An aspartate sat on a helix of the target, a chemotaxis protein from Sphingomonadales (possibly one domain of it), offering a charged hydrogen-bonding partner beside a patch of leucines. The binder was a nanobody. All structures and outcomes here were predictions, untested by experiment.

Target sequence: MSAPAISVASPELGEALAGELERASRLLGELAFELGSDETTLRRHLTGLQSIDHVTQIMLNIATVLRAGEGTDQLAGVTLEDVAGRLRASLN

Starting nanobody: QVQLQESGGGLVQAGGSLRLSCAGSGRTFNVFVMAWFRQAPGKEREFVSSIFVLSGLTVYRDSVKGRFTIARDNAANAVYLQMNSLKPEDTAVYYCAALLRDDGDLYWGQGTQVTVSS

Modelled complex:
Amino acid sequence: MSAPAISVASPELGEALAGELERASRLLGELAFELGSDETTLRRHLTGLQSIDHVTQIMLNIATVLRAGEGTDQLAGVTLEDVAGRLRASLN
Amino acid sequence: QVQLQESGGGLVQAGGSLRLSCAGSGRTFNVFVMAWFRQAPGKEREFVSSIFVLSGLTVYRDSVKGRFTIARDNAANAVYLQMNSLKPEDTAVYYCAALLRDDGDLYWGQGTQVTVSS
């Protein structure tokens, strides 16, 4: 059984978009430092840190898809089930 | 409950390298963040680095960026701190900590001594 394929306009654009998502994730790392760089702020900002973690996972899952080549299961590296489900629905 | 055990500390000359390990046992599946803190004699414990278990996001204090690397071994429920280009000011007891997703408590290891001689 094969997974639906997602075609990005070019491999070069797919790689560039994945790179931008990775850059965005590093910016979230800077926010994570501000919110969690000592014991007190780690405890106080648990919910915010969990949100940062979740958004980072979404962005890196999308980056993985953008780098997957045609002829492979492009969703194989996607770890969030709701993301995988929405992407599969978009492919019909 | 999570139990943490650090290892890998020791004496090293300035410019040298050490790799610290922190192994977790117990309810490790609920760990959300693994972190390293350090405390020099007479000073407050300070943050060094952390890694978010699910996303792999890493965070570093500015003074160790580029010299220290945190990494996680999924299979072993362990976190490592690779410390390169060590300086005398890195001398401290290094503590591993884990923040659990659901209860928000930090769990601490016993610490491992790192001594950097000039």
């Amino acid at each position: 059984m094969s997974a639906p394929a997602i075609s990005v306009a070019s491999p070069e654009l797919g790689e560039a978009l994945a790179g931008e998502l990775e850059r965005a994730s590093r910016l979230l790392g800077e926010l994570a430092f501000e919110l969690g760089s000592d014991e007190t702020t780690l405890r106080r900002h648990l919910t915010g840190l969990q949100s940062i973690d979740h958004v980072t996972q979404i962005m890196l899952n999308i980056a993985t898809v953008l780098r997957a080549g045609e002829g492979t299961d492009q969703l194989a590296g996607v770890t969030l089930e709701d993301v995988a489900g929405r992407l599969r629905a978009s492919l019909n | 409950q999570v139990q943490l055990q650090e290892s890998g500390g020791g004496l090293v000359q300035a410019g040298g390298s050490l790799r610290l390990s922190c192994a977790g046992s117990g309810r490790t599946f609920n760990v959300f963040v693994m972190a390293w803190f350090r405390q020099a004699p007479g000073k407050e414990r300070e943050f060094v680095s952390s890694i978010f278990v699910l996303s792999g996001l890493t965070v570093y204090r500015d003074s160790v960026k580029g010299r220290f690397t945190i990494a996680r071994d999924n299979a072993a429920n362990a976190v490592y701190l690779q410390m390169n280009s060590l300086k005398p000011e890195d001398t401290a007891v290094y503590y591993c900590a884990a923040l659990l997703r659901d209860d928000g408590d930090l769990y601490w290891g016993q610490g491992t001594q790192v001594t950097v001689s000039s």

Numbering ran sequentially along each chain, without an antibody scheme. The nanobody's CDR2 loop met that aspartate, Asp53, while CDR1 and CDR3 covered the target's Leu42, Leu46 and Leu49. Each mutant was made from the reference, the best design up to that point.

## Mutant 1

Binder phenylalanine 32 went to glycine and aspartate 105 to alanine. The ring had rested against target Leu46, Leu49, Gln50 and Asp53, and the aspartate had formed a salt bridge with target Arg43. The mutant was far inferior by the score and could not be placed reliably. Lost packing, a looser backbone or the missing charge pair could each have been responsible.

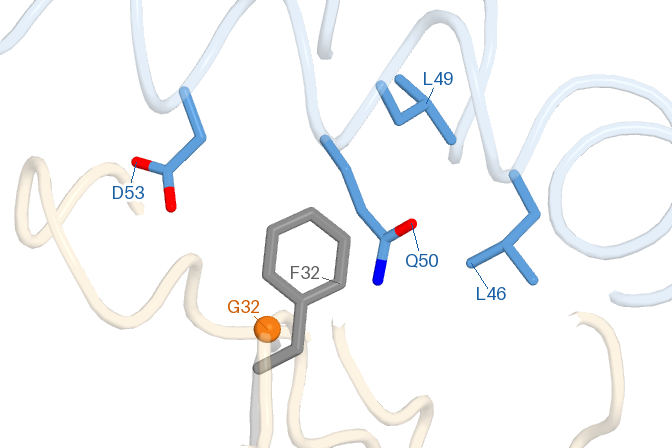
Phenylalanine 32 to glycine near target Leu46, Leu49, Gln50 and Asp53, with the old side chain gray, the new orange and target residues blue. These views use one predicted model apiece and draw its polar contacts as dashes; the text goes by what most predictions agree on, which may be fewer bonds.

## Mutant 2

The mutations were phenylalanine 52 to tyrosine, leucine 99 to threonine and arginine 101 to lysine. On the target, the first had touched Ala32, Leu49 and Asp53, the second Leu42 and Leu46, and the third Gln50 through a backbone hydrogen bond. Far superior by the score, this mutant became the reference.

Tyr52 and Lys101 kept those contacts, while Thr99 held only target Leu42. Binder Leu54 gained a backbone hydrogen bond to target Asp53 and packing against it and His54, although framework Phe37 and Trp108 lost contacts. Better seating of CDR2 may have explained the gain, but no single mutation could be credited.

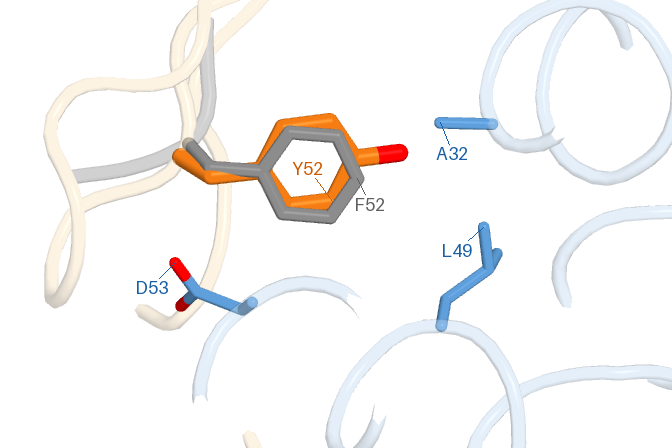
Phenylalanine 52 to tyrosine beside target Ala32, Leu49 and Asp53.

## Mutant 3

Valine 33, which had no steady partner, changed to serine, and leucine 106, which touched target Glu39, to isoleucine. The result was superior by the score, and both mutations were carried forward. Ser33 remained unengaged, but Ile106 lay against target Leu42 and Arg43. Binder Phe37 regained target Asp38 and Leu42, and binder Thr99 reached target Leu46. Isoleucine's branching may have fitted better, though an indirect effect of serine remained possible.

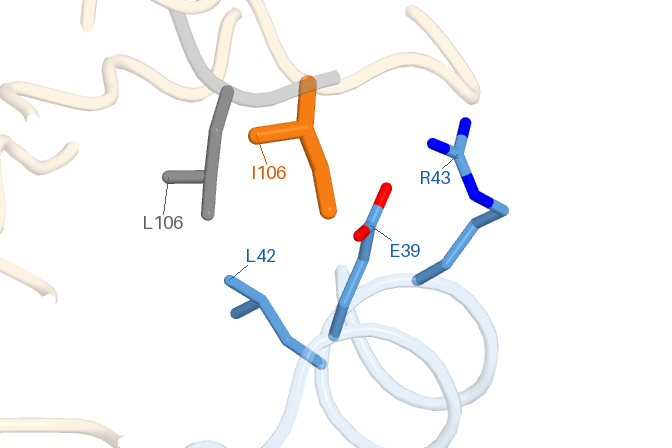
Leucine 106 to isoleucine beside target Glu39, Leu42 and Arg43.

## Mutant 4

Phenylalanine 32 became alanine, tyrosine 52 phenylalanine and glycine 104 alanine. Phe32 had covered target Leu46, Leu49 and Gln50, Tyr52 had met target Ala32, Leu49 and Asp53, and Gly104 had grazed target Leu46. The score was about level, so the reference stayed. Ala32 kept only target Gln50, Phe52 retained the tyrosine's partners, and Ala104 made little contact. A new backbone hydrogen bond from binder Leu100 to target Gln50 perhaps offset the lost packing.

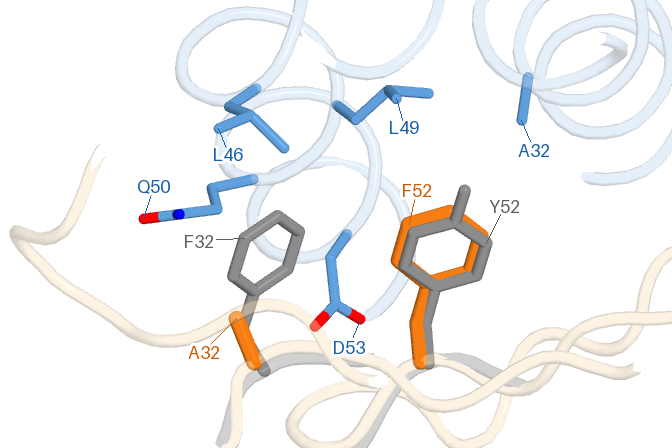
Tyrosine 52 to phenylalanine and phenylalanine 32 to alanine, near target Ala32, Leu46, Leu49, Gln50 and Asp53.

## Mutant 5

This mutant combined tyrosine 52 to serine, serine 55 to glutamate and aspartate 105 to tyrosine. Tyr52 had leaned on target Asp53, Ser55 had hydrogen-bonded to it, and Asp105 had paired with target Arg43. By the score it was far inferior, with no dependable binding geometry. Placing one carboxylate near another probably compounded the loss of the ring and salt bridge.

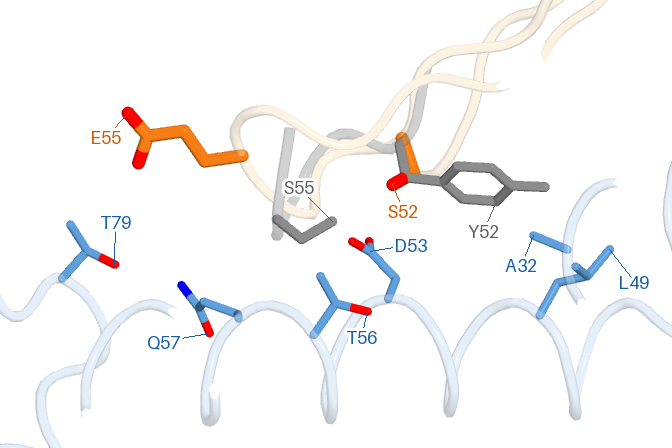
Serine 55 to glutamate and tyrosine 52 to serine, overlaid on the reference pose near target Leu49, Asp53, Thr56 and Gln57.

## Mutant 6

Valine 53 was changed to tryptophan, leucine 54 to isoleucine and aspartate 103 to glutamate. Val53 had brushed target Asp53, Leu54 had contacted target Asp53, His54 and Gln57, and Asp103 had lacked a steady partner. The combination proved inferior by the score. Ile54 kept the backbone bond but lost target His54, while Trp53 and Glu103 only skimmed the surface. Binder Phe32 and Phe37 also lost leucine contacts, suggesting a looser fit.

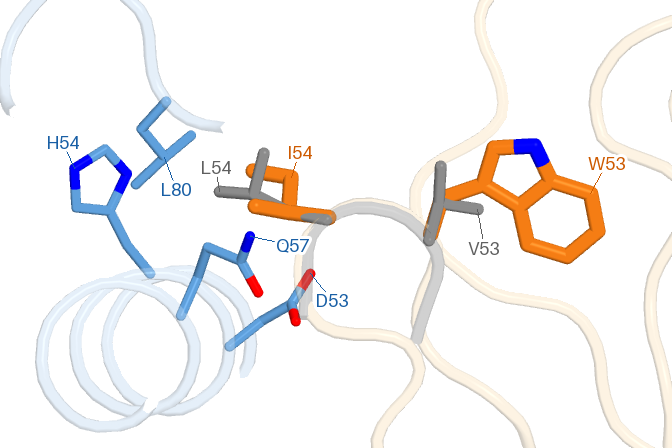
Leucine 54 to isoleucine and valine 53 to tryptophan, near target Asp53, His54 and Gln57.

## Mutant 7

Serine 55 alone went to isoleucine. It had made backbone and side-chain hydrogen bonds with target Asp53 and nestled against Thr56 and Gln57 on the same helix. This was far inferior by the score, and no trustworthy complex emerged. Isoleucine lacked the hydroxyl and was probably too bulky for the space.

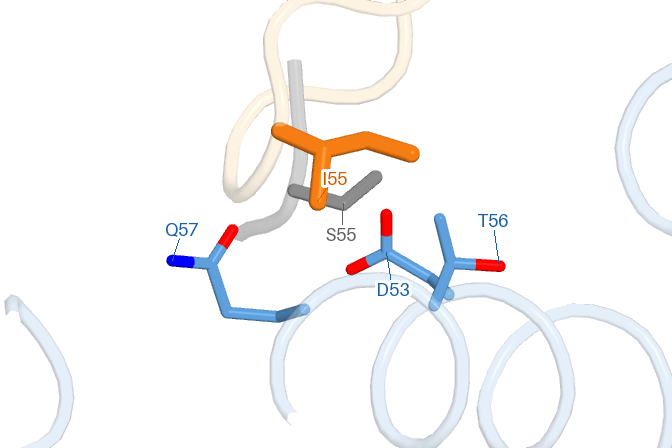
Serine 55 to isoleucine beside target Asp53, Thr56 and Gln57.

## Mutant 8

Serine 55, the partner of target Asp53, became asparagine, and leucine 57, which lay over target Gly29, became tyrosine. The pair came out far inferior by the score, its placement uncertain. Asparagine could still form hydrogen bonds, so size or geometry may have mattered at 55, although the tyrosine could also have interfered.

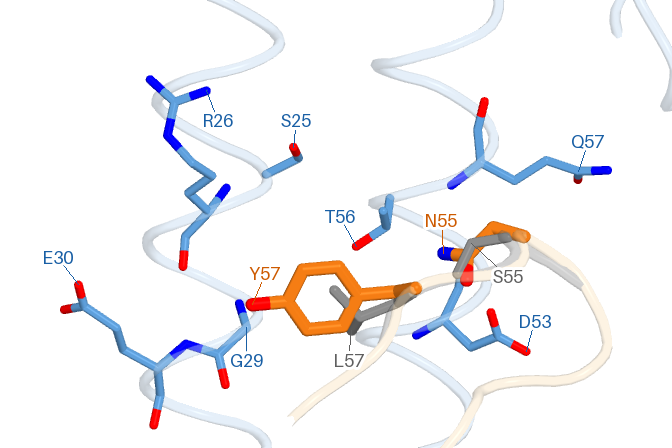
Serine 55 to asparagine and leucine 57 to tyrosine, overlaid on the reference pose near target Gly29, Asp53, Thr56 and Gln57.

## Mutant 9

Tyrosine 52 went to phenylalanine, leucine 54 to tyrosine and leucine 100 to asparagine. The first two had flanked target Asp53, with Leu54 also reaching target His54 and Gln57, and Leu100 had grazed target Gln50. The score rated this mutant inferior. Phe52 preserved its contacts, but Tyr54 lost target His54 and Asn100 found no steady partner. As in mutant 6, leucine's fit against that histidine may have been missed.

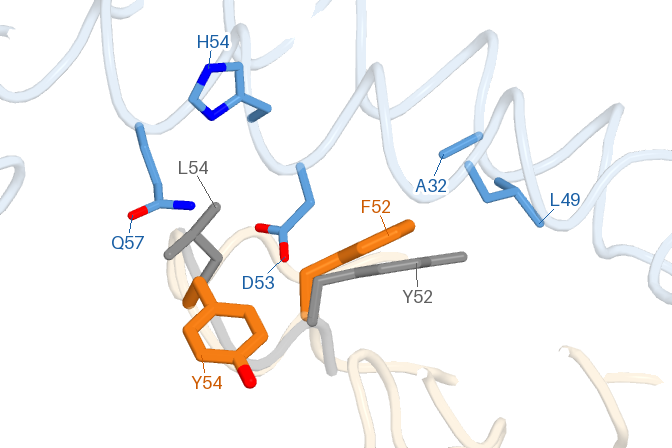
Tyrosine 52 to phenylalanine and leucine 54 to tyrosine, near target Leu49, Asp53, His54 and Gln57.

## Mutant 10

The changes were leucine 54 to valine, leucine 57 to isoleucine and aspartate 105 to tryptophan. Their target partners had included His54, Gly29 and Arg43, respectively. The mutant was far inferior by the score and had no reliable orientation. Trading the salt bridge for a bulky ring was a plausible cause, inseparable here from the reshaping of CDR2.

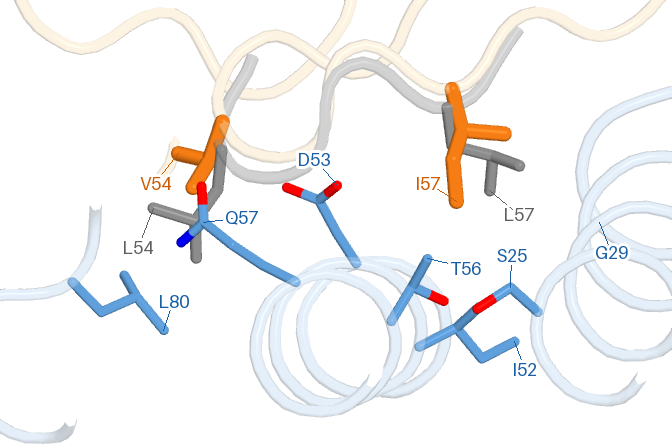
Leucine 54 to valine and leucine 57 to isoleucine, near target Gly29, Asp53, Thr56 and Gln57.

## Mutant 11

Phenylalanine 32 became alanine, leucine 100 aspartate and isoleucine 106 leucine. On the target, the ring had covered Leu46, Leu49 and Gln50, the leucine had brushed Gln50, and the isoleucine had met Leu42 and Arg43. With the score essentially unchanged, the reference stood. Ala32 again held only target Gln50, Asp100 stayed marginal, and Leu106 kept its partners and added target Glu39. The ring at 32 thus appeared dispensable.

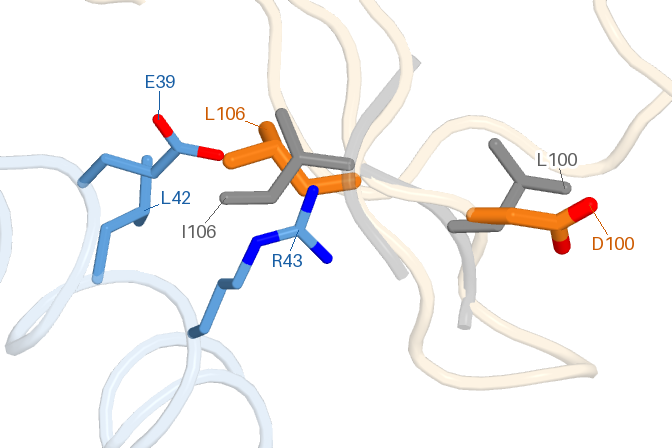
Isoleucine 106 to leucine and leucine 100 to aspartate, with target Glu39, Leu42 and Arg43.

## Mutant 12

Tyrosine 52 changed to asparagine, leucine 54 to arginine and serine 55 to glycine. All three had gathered around target Asp53. The outcome was far inferior by the score, leaving no credible interface to inspect. Removing the ring, leucine and hydroxyl together probably dismantled CDR2's hold on the helix.

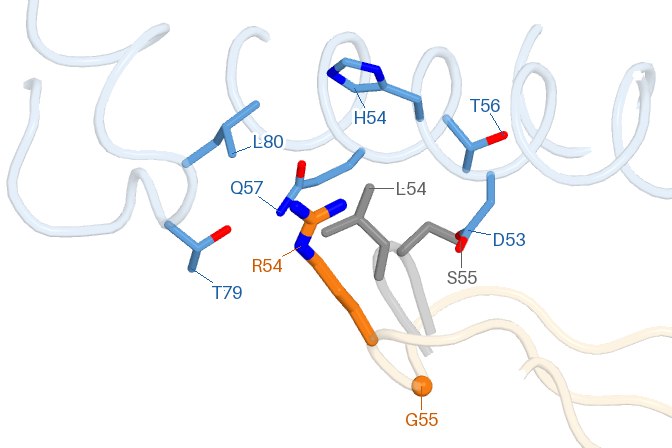
Leucine 54 to arginine and serine 55 to glycine, overlaid on the reference pose near target Asp53, His54, Thr56 and Gln57.

## Mutant 13

Isoleucine 106, which rested on target Leu42 and Arg43, was mutated to aspartate. That change alone made the design far inferior by the score, and its position became uncertain. Despite the nearby arginine, a carboxylate probably suited neither the target's greasy Leu42 nor its acidic Glu39.

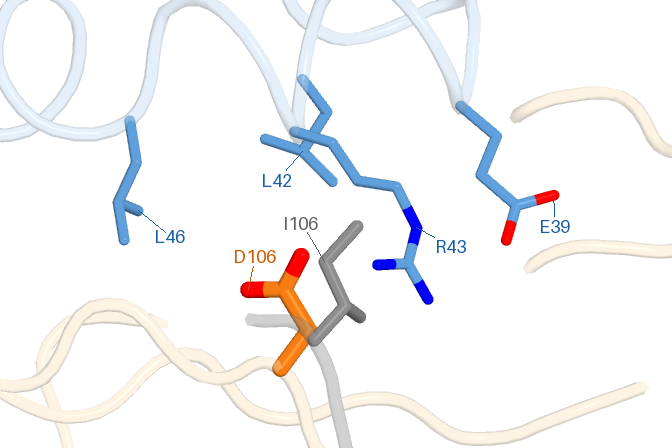
Isoleucine 106 to aspartate among target Glu39, Leu42, Arg43 and Leu46.

## Mutant 14

Aspartate 103, without a steady target contact, went to glutamate. The mutant roughly tied the reference and was not kept. Glutamate was equally unengaged, which suggested that mutant 6 had suffered from its CDR2 mutations.

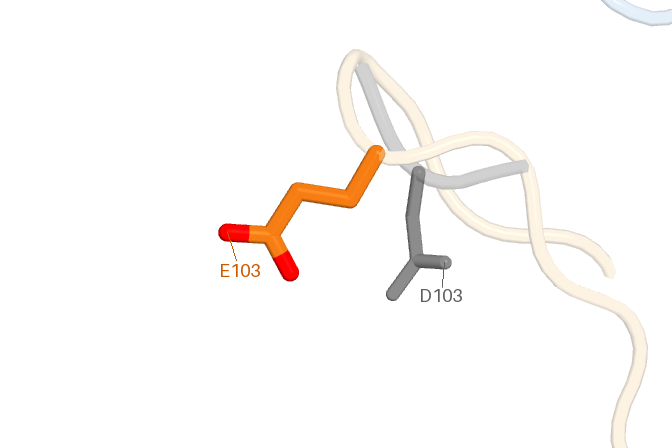
Aspartate 103 to glutamate, with no target residue near enough to draw.

## Mutant 15

Threonine 99, lying against target Leu42 and Leu46, was returned to leucine. This was superior by the score and became the reference. Leu99 touched the same pair, probably filling the hydrophobic space better. Binder Arg61 gained contact with target Phe33, while binder Lys101 packed against target Gln50 and binder Asp102 made a backbone hydrogen bond to it. Mutant 2 may therefore have advanced despite its threonine.

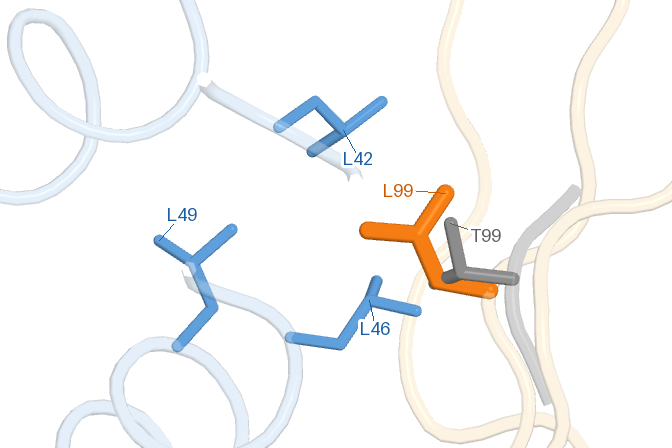
Threonine 99 to leucine beside target Leu42, Leu46 and Leu49.

## Mutant 16

Tyrosine 52, now touching target Leu49 and Asp53, became arginine. The score placed it far inferior, and no convincing arrangement was predicted. Any attraction to the aspartate apparently could not replace an aromatic ring against the leucine.

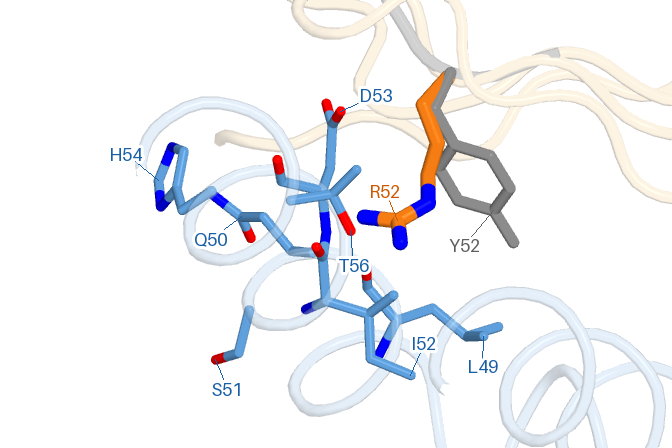
Tyrosine 52 to arginine, overlaid on the reference pose near target Leu49, Gln50 and Asp53.

## The final design and the target's preferences

Mutant 15 was the best overall, far superior to the start by the score, with a confidently predicted interface. It carried valine 33 to serine, phenylalanine 52 to tyrosine, arginine 101 to lysine and leucine 106 to isoleucine.

Final sequence: QVQLQESGGGLVQAGGSLRLSCAGSGRTFNVFSMAWFRQAPGKEREFVSSIYVLSGLTVYRDSVKGRFTIARDNAANAVYLQMNSLKPEDTAVYYCAALLKDDGDIYWGQGTQVTVSS

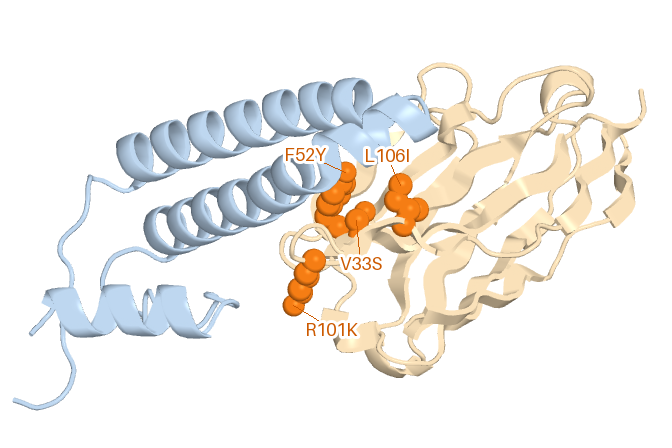
The final complex, with the target pale blue, the binder pale orange and side chains differing from the start as orange spheres.

Around target Asp53, the predictions favored a CDR2 with an aromatic ring at 52, leucine at 54 and a small hydrogen-bonding serine at 55. Over target Leu42 and Leu46, they favored hydrophobic CDR3 residues: leucine at 99 and isoleucine, or possibly leucine, at 106. Binder Asp105 opposite target Arg43 seemed worth preserving, although it, like Leu54, was never changed alone. Framework Phe37 and Phe47 added packing but went untested, while binder positions 32 and 103 tolerated alanine and glutamate, respectively. The clearest things to avoid for predicted binding were a bulky hydrophobe at 55, arginine in place of the ring at 52, and a negative charge at 106.